# Mutating a minibinder against a cupin domain-containing protein

The target is a cupin domain-containing protein from *Pseudoclavibacter alba*.

Target sequence: MMILTKHETLGTDKSGVRMQLIADASQTGGTATLQRVFLASNEPGASPHVHAYSFEAFFLQNGSMFFLEGECINEVRAGDVVLVPPGVHHAFAAGPCGAEANIVLTPGVERFDYFRLLAEVMEGRRPVGQLKEAGYIYDNVLVESANWEHFLLDHAITGERTEQM

Starting minibinder: NGEAEKITERFRKFFAKALAALVAEIRKYSNSERVPEIAKVLQELVETDDPETNRELKKRLEKIVKSDGNPDKIAALLRKFMRMMVGIFI

A model of the two together, with the target as the first chain:
Amino acid sequence: MMILTKHETLGTDKSGVRMQLIADASQTGGTATLQRVFLASNEPGASPHVHAYSFEAFFLQNGSMFFLEGECINEVRAGDVVLVPPGVHHAFAAGPCGAEANIVLTPGVERFDYFRLLAEVMEGRRPVGQLKEAGYIYDNVLVESANWEHFLLDHAITGERTEQM
Amino acid sequence: NGEAEKITERFRKFFAKALAALVAEIRKYSNSERVPEIAKVLQELVETDDPETNRELKKRLEKIVKSDGNPDKIAALLRKFMRMMVGIFI
Repeated sequence: MMILTKHETLGTDKSGVRMQLIADASQTGGTATLQRVFLASNEPGASPHVHAYSFEAFFLQNGSMFFLEGECINEVRAGDVVLVPPGVHHAFAAGPCGAEANIVLTPGVERFDYFRLLAEVMEGRRPVGQLKEAGYIYDNVLVESANWEHFLLDHAITGERTEQM
Repeated sequence: NGEAEKITERFRKFFAKALAALVAEIRKYSNSERVPEIAKVLQELVETDDPETNRELKKRLEKIVKSDGNPDKIAALLRKFMRMMVGIFI
């Protein structure tokens, strides 16, 4: 039995994305990787991507997310669960009031260093070029979705905080 | 090894497409002759792993944006672009 009561947190409210790193694959005997994500309103979350080996489950705890799965986009709300089988293209972004989700990847991928690198790049401390090989190393391969790109533009989901008008 | 290079090339193709879209969007708000320079700096940013080179390129980019007739809009578009490039979560 493991009781995990304090979690490494990446990101800040200024970045619009925060992540709690709960348990990496090595901590679960390879069975799972566990994290929480917090998205501010108007925040693009994950760009379209695919996992070749792991099933991913999202447990919405607060707010809502817009979620791409295949070619379909749906709004998913607190209390909902999203199941993404291996090989399924997906993406997500914050709904109008932001979002919080618990995320389980099974089998686990030893990937918290990817999120640490991503946070440093997002905060401007590391070159974006250091992400070039991450898809292979961490089973997180970028794919394209014109439908998702148009959706983000149409809904002005940019991560930009504008001054009040 | 071949799989790693194939996946790295997907990242580069994603970046190239996103960059072309960014340039097109910038053109809606800027007629500056320096817009092609923005694209070139961003291409160099994605290829460098060196933090010092990265800092110099960011300074150069900031200078180009501040000299534009519409600097706030260009800066906003660049921030959106950078967040798209690093907004990969699982």

Every structure here, and every gain, loss or tie in binding, is a computational estimate rather than a measurement.

## Step 1: R79→L

Is this binder improved by R79→L? It appears not; predicted binding stays about level with the parent sequence, meaning the best design so far. Binder position 79, in helix 4, makes no consistent contact with the target as either arginine or leucine. Its neighbour K80 loses touch with target T158 at no evident cost, and R79 stays.

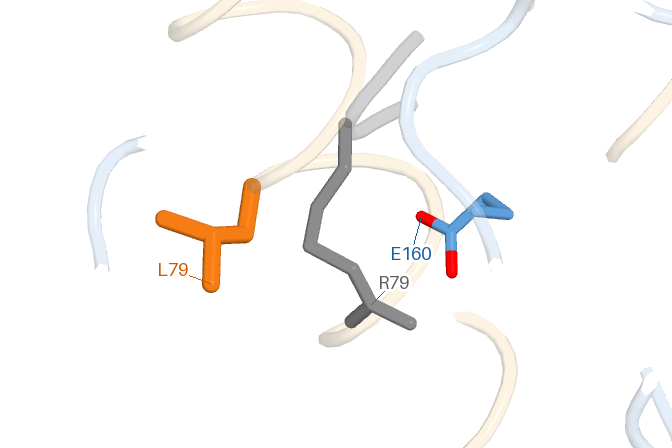
R79→L near target E160, with the old side chain in gray, the new one in orange and target residues in blue. The close-ups each come from a single predicted structure, whose polar contacts are dashed; the text goes by what most predictions agree on, which may be fewer bonds.

## Step 2: K17→R

Does the K17→R variant outperform the parent sequence at binding? No, they are predicted to perform alike. In binder helix 1, K17 forms a salt bridge with target E144. Arginine keeps that bridge and also reaches target E149. A positive charge suits these glutamates, but the extra pairing brings no clear benefit, so K17 remains.

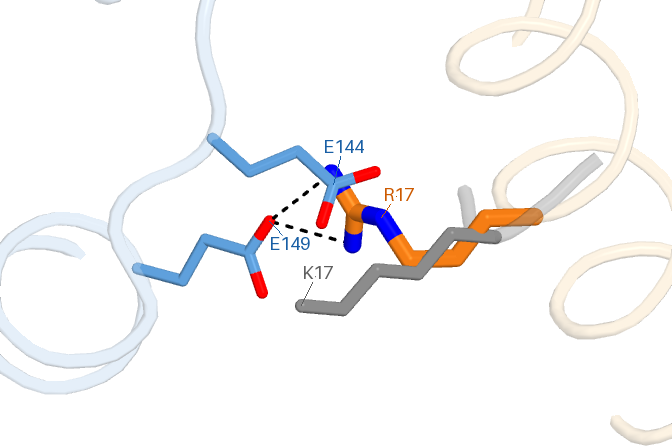
K17→R with target E144 and E149.

## Step 3: E47→L

Were the binder to carry E47→L, how would it fare against the target? Likely worse than the parent sequence. E47, in binder helix 2, holds target K132 through a salt bridge and a backbone hydrogen bond. With leucine, the complex cannot be modelled reliably. Losing the negative charge beside that lysine is a plausible cause, and E47 is kept.

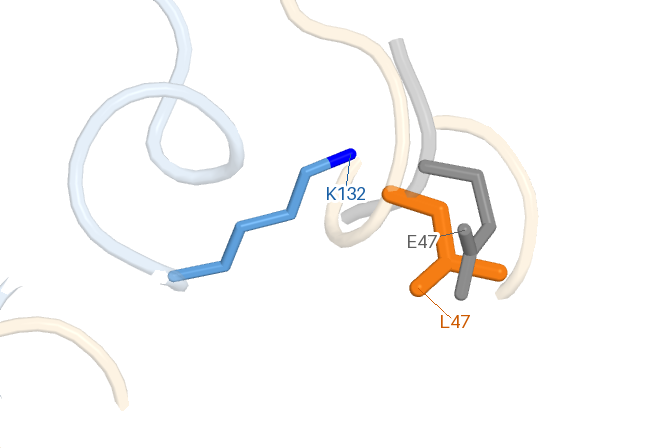
E47→L with target K132.

## Step 4: I7→D

What happens to binding if we go with I7→D? Nothing really; the prediction is roughly unchanged. I7, in binder helix 1, rests against target G135, Y136 and V141. Aspartate gives up V141, stays against G135 and Y136, and hydrogen-bonds to the Y136 backbone. The polar gain may offset the nonpolar loss. The mutation is not carried forward.

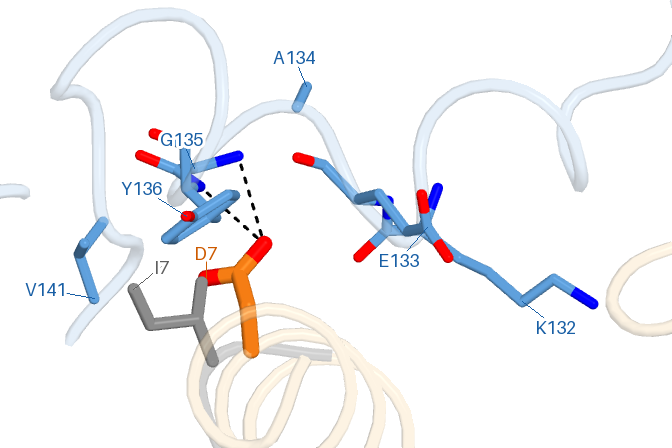
I7→D with target residues including G135, Y136 and V141.

## Step 5: G2→A

Could G2→A give the binder a tighter hold on the target? Yes, a tighter hold is predicted. Neither residue makes lasting contact with the target from this spot at the start of binder helix 1, although binder V46 gains a backbone hydrogen bond to target K132. Alanine favors a helix more than glycine does, so the benefit may be indirect. A2 enters the parent sequence.

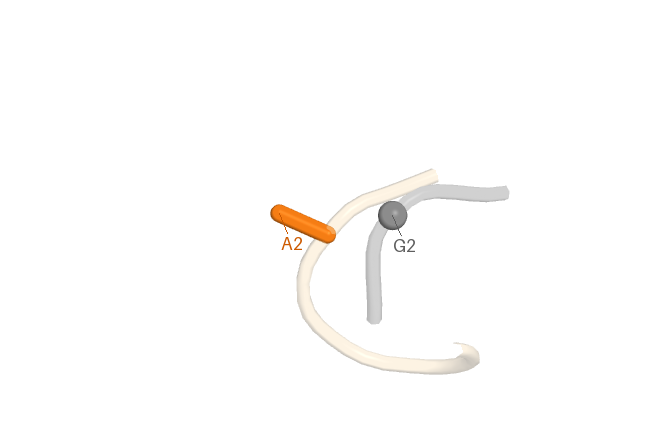
G2→A, with no target residue close enough to be drawn.

## Step 6: I7→L

Does the I7→L variant enhance binding to the target? No, it reduces predicted binding. Isoleucine lies against target G135, Y136 and V141, whereas the leucine variant has no dependable placement on the target. Since aspartate is tolerated at this binder position, nonpolar character cannot be the whole story. Leucine's differently branched shape may fit poorly. I7 stays.

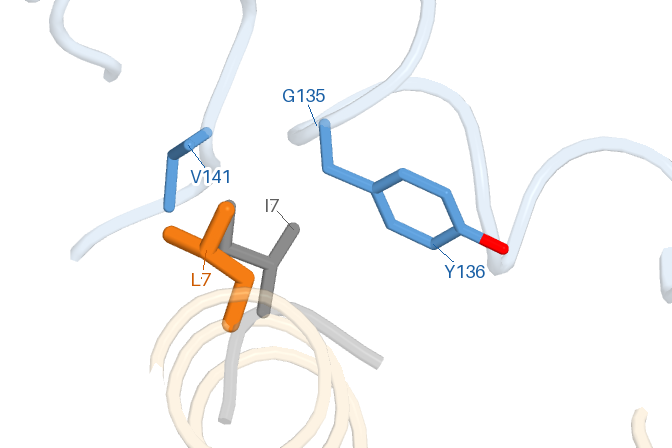
I7→L with target G135, Y136 and V141.

## Step 7: M84→R

Is this binder improved by M84→R? It appears so, by the prediction. M84, in binder helix 4, only grazes target S47. Arginine forms a salt bridge with target E149, which probably turns an underused position into a useful one. Reaching E149 from binder position 17 gives no such gain, so the position supplying the charge seems to matter. R84 is carried forward.

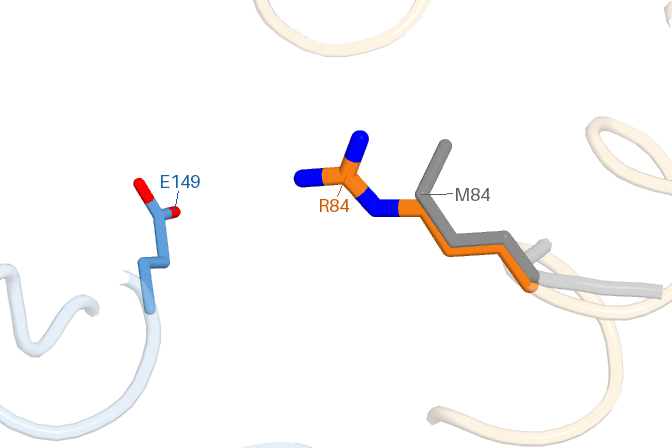
M84→R with target E149.

## Step 8: L45→E

Does the L45→E variant outperform the parent sequence at binding? No, it is predicted to underperform by a wide margin. L45, in binder helix 2, brushes target V128 and G129. With glutamate, no trustworthy arrangement of the complex emerges. A charge may be costly in these nonpolar surroundings, however light the original contact looks. The mutation is dropped.

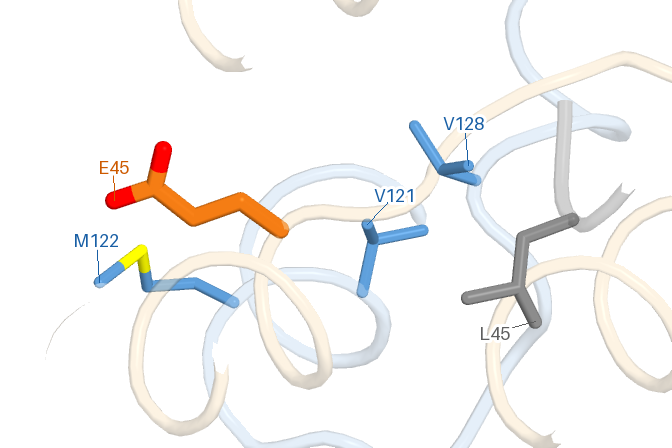
L45→E, with the variant laid onto the parent's pose, near target V121, M122 and V128.

## Step 9: R10→Y

Were the binder to carry R10→Y, how would it fare against the target? Likely far worse than the parent sequence. At this position in binder helix 1, both arginine and tyrosine lean on target V141 and hydrogen-bond to the backbone of target L142. Binder F11 loses contact with target L131, so the rigid ring may disturb how the helix sits, but the contacts do not fully explain so large a drop. Tyrosine is not kept.

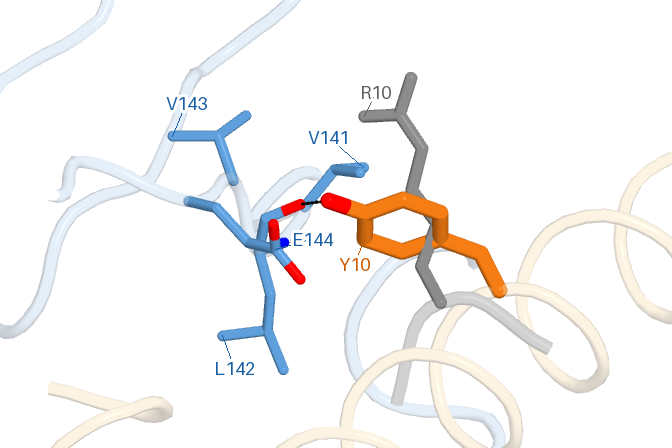
R10→Y with target V141, L142, V143 and E144.

## Step 10: R79→L

What happens to binding if we go with R79→L, now that the binder has A2 and R84? Nothing really; predicted binding is again about the same. Arginine has no regular partner on the target, and leucine only just reaches target M122 from helix 4. Such a glancing contact seems to count for little, and R79 stays.

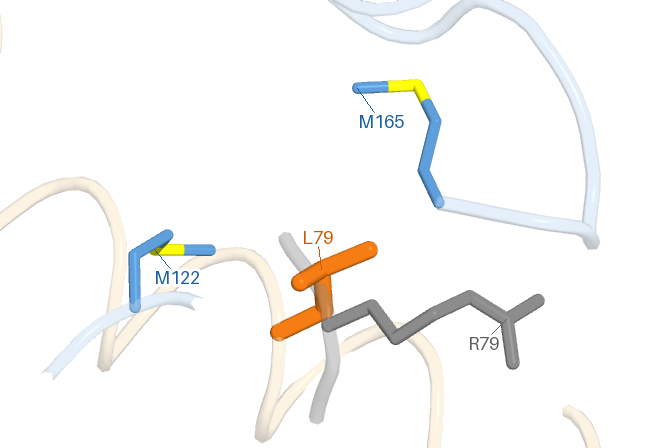
R79→L with target M122 and M165.

## Step 11: R12→Q

Could R12→Q give the binder a tighter hold on the target? No, the predicted hold is looser. R12, in binder helix 1, puts a positive charge near target K132, which is also positive. Glutamine removes that repulsion but hardly meets the lysine. Along the same helix, T8 loses target K132, R10 loses its hydrogen bond to target L142, and F11 loses target L131. These losses may outweigh any electrostatic relief, and R12 remains.

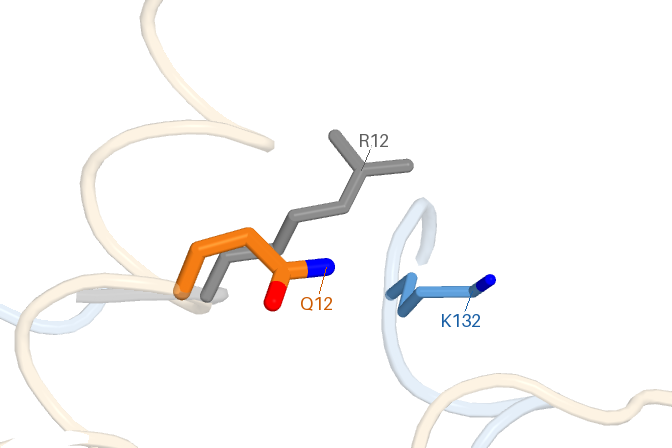
R12→Q with target K132.

## Step 12: R10→Q

Does the R10→Q variant enhance binding to the target? Yes, it enhances predicted binding. Glutamine gives up arginine's hydrogen bond to the target L142 backbone and only skims target V141. Elsewhere, binder F14 and K17 settle against target E144, and binder M82 against target M122. Meanwhile binder N1 loses target Y136, F11 loses target L142, and D49 loses its backbone hydrogen bond to target Q130.

A smaller, flexible side chain may let the interface settle more favorably overall, which would also fit the result with tyrosine. Q10 joins the parent sequence.

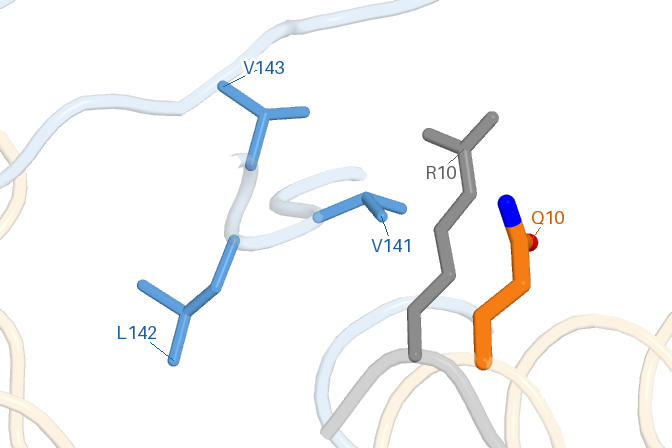
R10→Q with target V141, L142 and V143.

## Step 13: L45→M

Is this binder improved by L45→M? It appears so; predicted binding strengthens. Where leucine lightly meets target V128 and G129, methionine comes with a hydrogen bond between its own backbone and that of G129. Binder F15 also gains contact with target V128, and binder D49 recovers its backbone hydrogen bond to target Q130. Uncharged, unlike glutamate, and more pliable than leucine, methionine may let helix 2 sit more snugly. M45 is adopted.

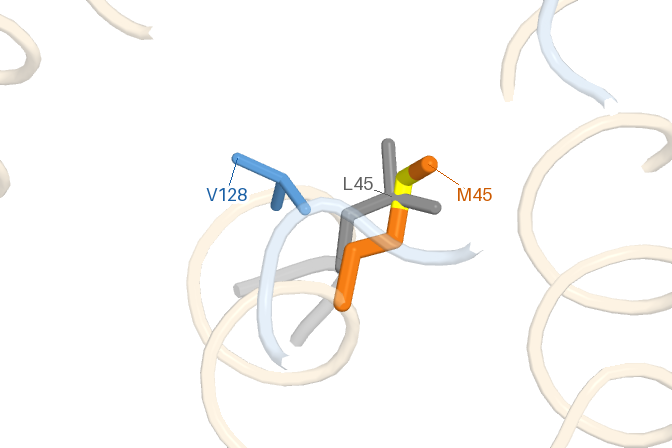
L45→M with target V128.

## Step 14: R12→V

Does the R12→V variant outperform the parent sequence at binding? No, their predicted performance is similar. Valine replaces the like-charge pairing with direct contact against target K132. Binder N54 gains a hydrogen bond to the target G124 backbone, but binder D49 loses its salt bridge with K132 and binder R83 leaves target M122. Neither valine nor glutamine helps here, suggesting that the repulsion is no major weakness. R12 is retained.

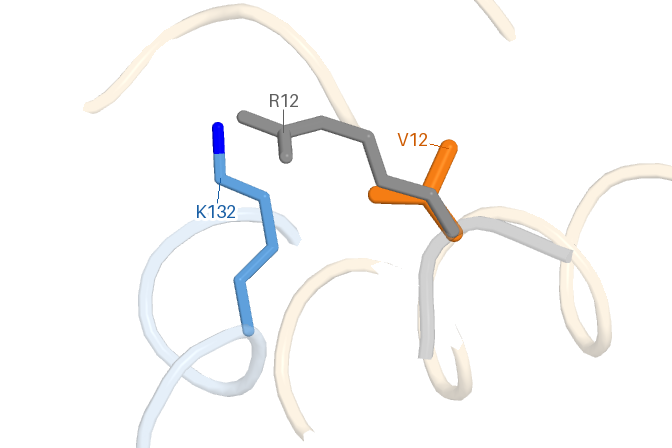
R12→V with target K132.

## Step 15: D49→Q

Were the binder to carry D49→Q, how would it fare against the target? Likely on par with the parent sequence. D49, in a binder loop, has a backbone hydrogen bond to target Q130 and a salt bridge with target K132. Glutamine keeps the hydrogen bond, rests against Q130 and bonds to the target G129 backbone. Binder E47 takes up a salt bridge with K132, perhaps compensating for the lost charge, while binder F15 and R83 lose target V128 and M122, respectively. D49 stays.

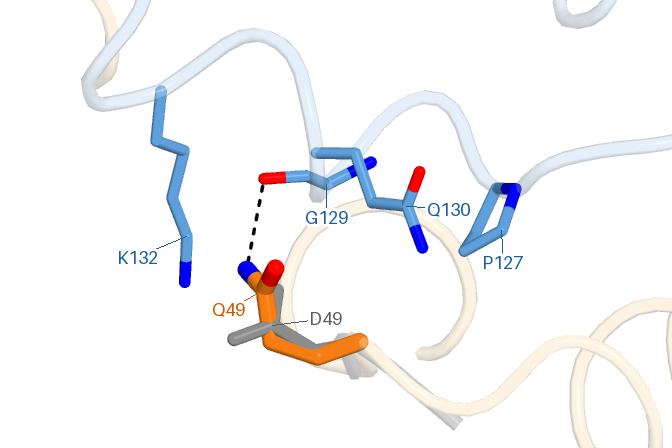
D49→Q with target P127, G129, Q130 and K132.

## Step 16: A4→N, Q10→N and I90→L

What happens to binding if we go with A4→N, Q10→N and I90→L together? Nothing much, according to the prediction. In binder helix 1, N4 lies against target Y136 as alanine does, and N10 makes only faint contact with target V141 and L142. At the binder's tail, L90 meets target L10 just as isoleucine does. Binder N1 and E3 both lose their contacts with Y136. Individual gains and losses could be cancelling, and the set is not carried forward.

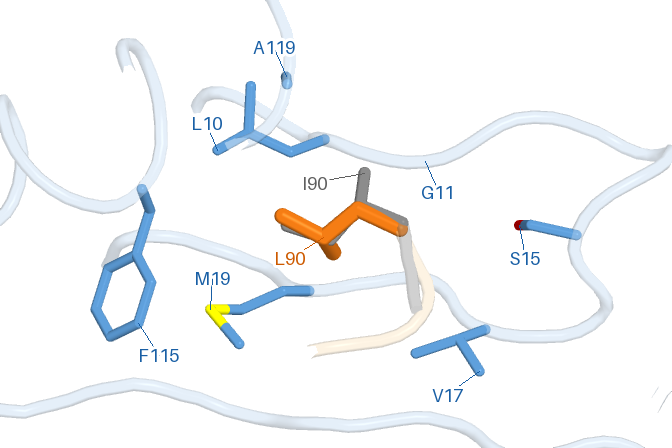
I90→L with target residues including L10, M19 and F115.

## Step 17: I7→V

Could I7→V give the binder a tighter hold on the target? No, the predicted hold stays similar. Valine preserves isoleucine's contacts with target G135, Y136 and V141. It shares isoleucine's branching next to the backbone, and like aspartate it is short, so it may avoid the awkward fit suspected for leucine. I7 remains.

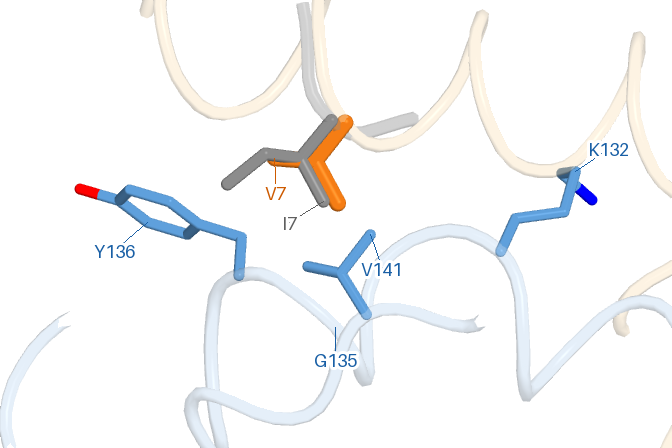
I7→V with target K132, G135, Y136 and V141.

## Step 18: N54→D, F89→Q and I90→L

Does the variant with N54→D, F89→Q and I90→L enhance binding to the target? Yes, predicted binding is enhanced. In binder helix 3, D54 keeps asparagine's contact with target P127. In the tail, Q89 gives up F89's backbone hydrogen bond with target G45 and lightly meets target V17 and M122. L90 now reaches beyond target L10 to M19 and F115, and binder D49 comes to rest against target Q130.

Fuller contact with that nonpolar patch is a plausible source of the gain. However, L90 does not reach as far in step 16, and no variant isolates any of these mutations, so the credit belongs to the set. All three are kept.

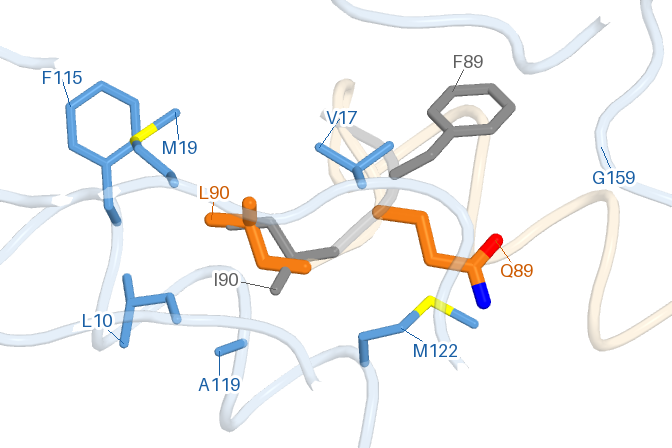
F89→Q and I90→L with target residues including L10, V17, M19, F115 and M122.

## The resulting design

The best design overall carries G2→A, R10→Q, L45→M, N54→D, M84→R, F89→Q and I90→L. It is predicted to bind far better than the starting minibinder, and its interface is modelled with confidence.

Final sequence: NAEAEKITEQFRKFFAKALAALVAEIRKYSNSERVPEIAKVLQEMVETDDPETDRELKKRLEKIVKSDGNPDKIAALLRKFMRRMVGIQL

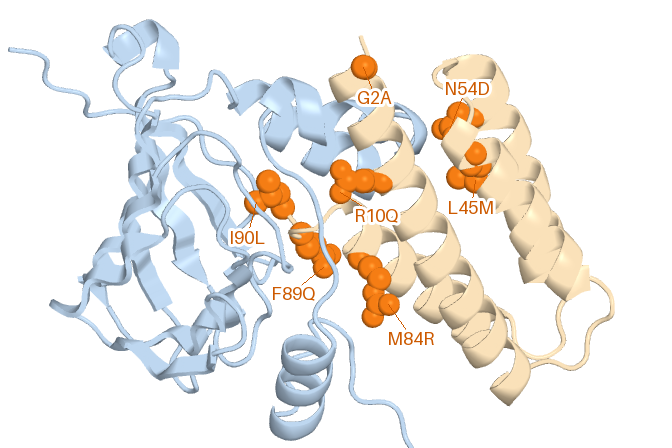
The whole final complex, with the target in pale blue, the binder in pale orange and side chains that differ from the start as orange spheres.

## What this target wants from a binder

The predictions favor a largely nonpolar interface supported by well-placed charges. In binder helix 1, I7 covers target G135, Y136 and V141, while the aromatic F11, F14 and F15 meet target L131 and K132, L142 to E144, and V128, respectively. In helix 4, M82 and V86 cover the patch formed by target L118, V121, M122 and V128. In the tail, I88 meets target V17, G45 and A46, and L90 meets target L10, M19 and F115. Most of these binder positions are never mutated, so their importance is inferred from the modelled structure.

For charge, the predictions favor arginine at binder position 84 opposite target E149, a positive residue at 17 opposite target E144, and an acidic residue near target K132, supplied by binder E47 or D49. Hydrogen bonds involving backbone atoms also tie binder V46, D49 and G87 to target K132, Q130 and S47. Among the less prominent positions, alanine is favored at binder position 2, glutamine at 10 and methionine at 45, while D54, Q89 and L90 are supported only as a group.

The binder mutations to avoid, on these predictions, are above all tyrosine at 10 and glutamate at 45, followed by leucine at 7 or 47 and glutamine at 12. Adding a salt bridge or removing a like charge does not guarantee a predicted gain, so each mutation is best judged by what happens across the whole interface.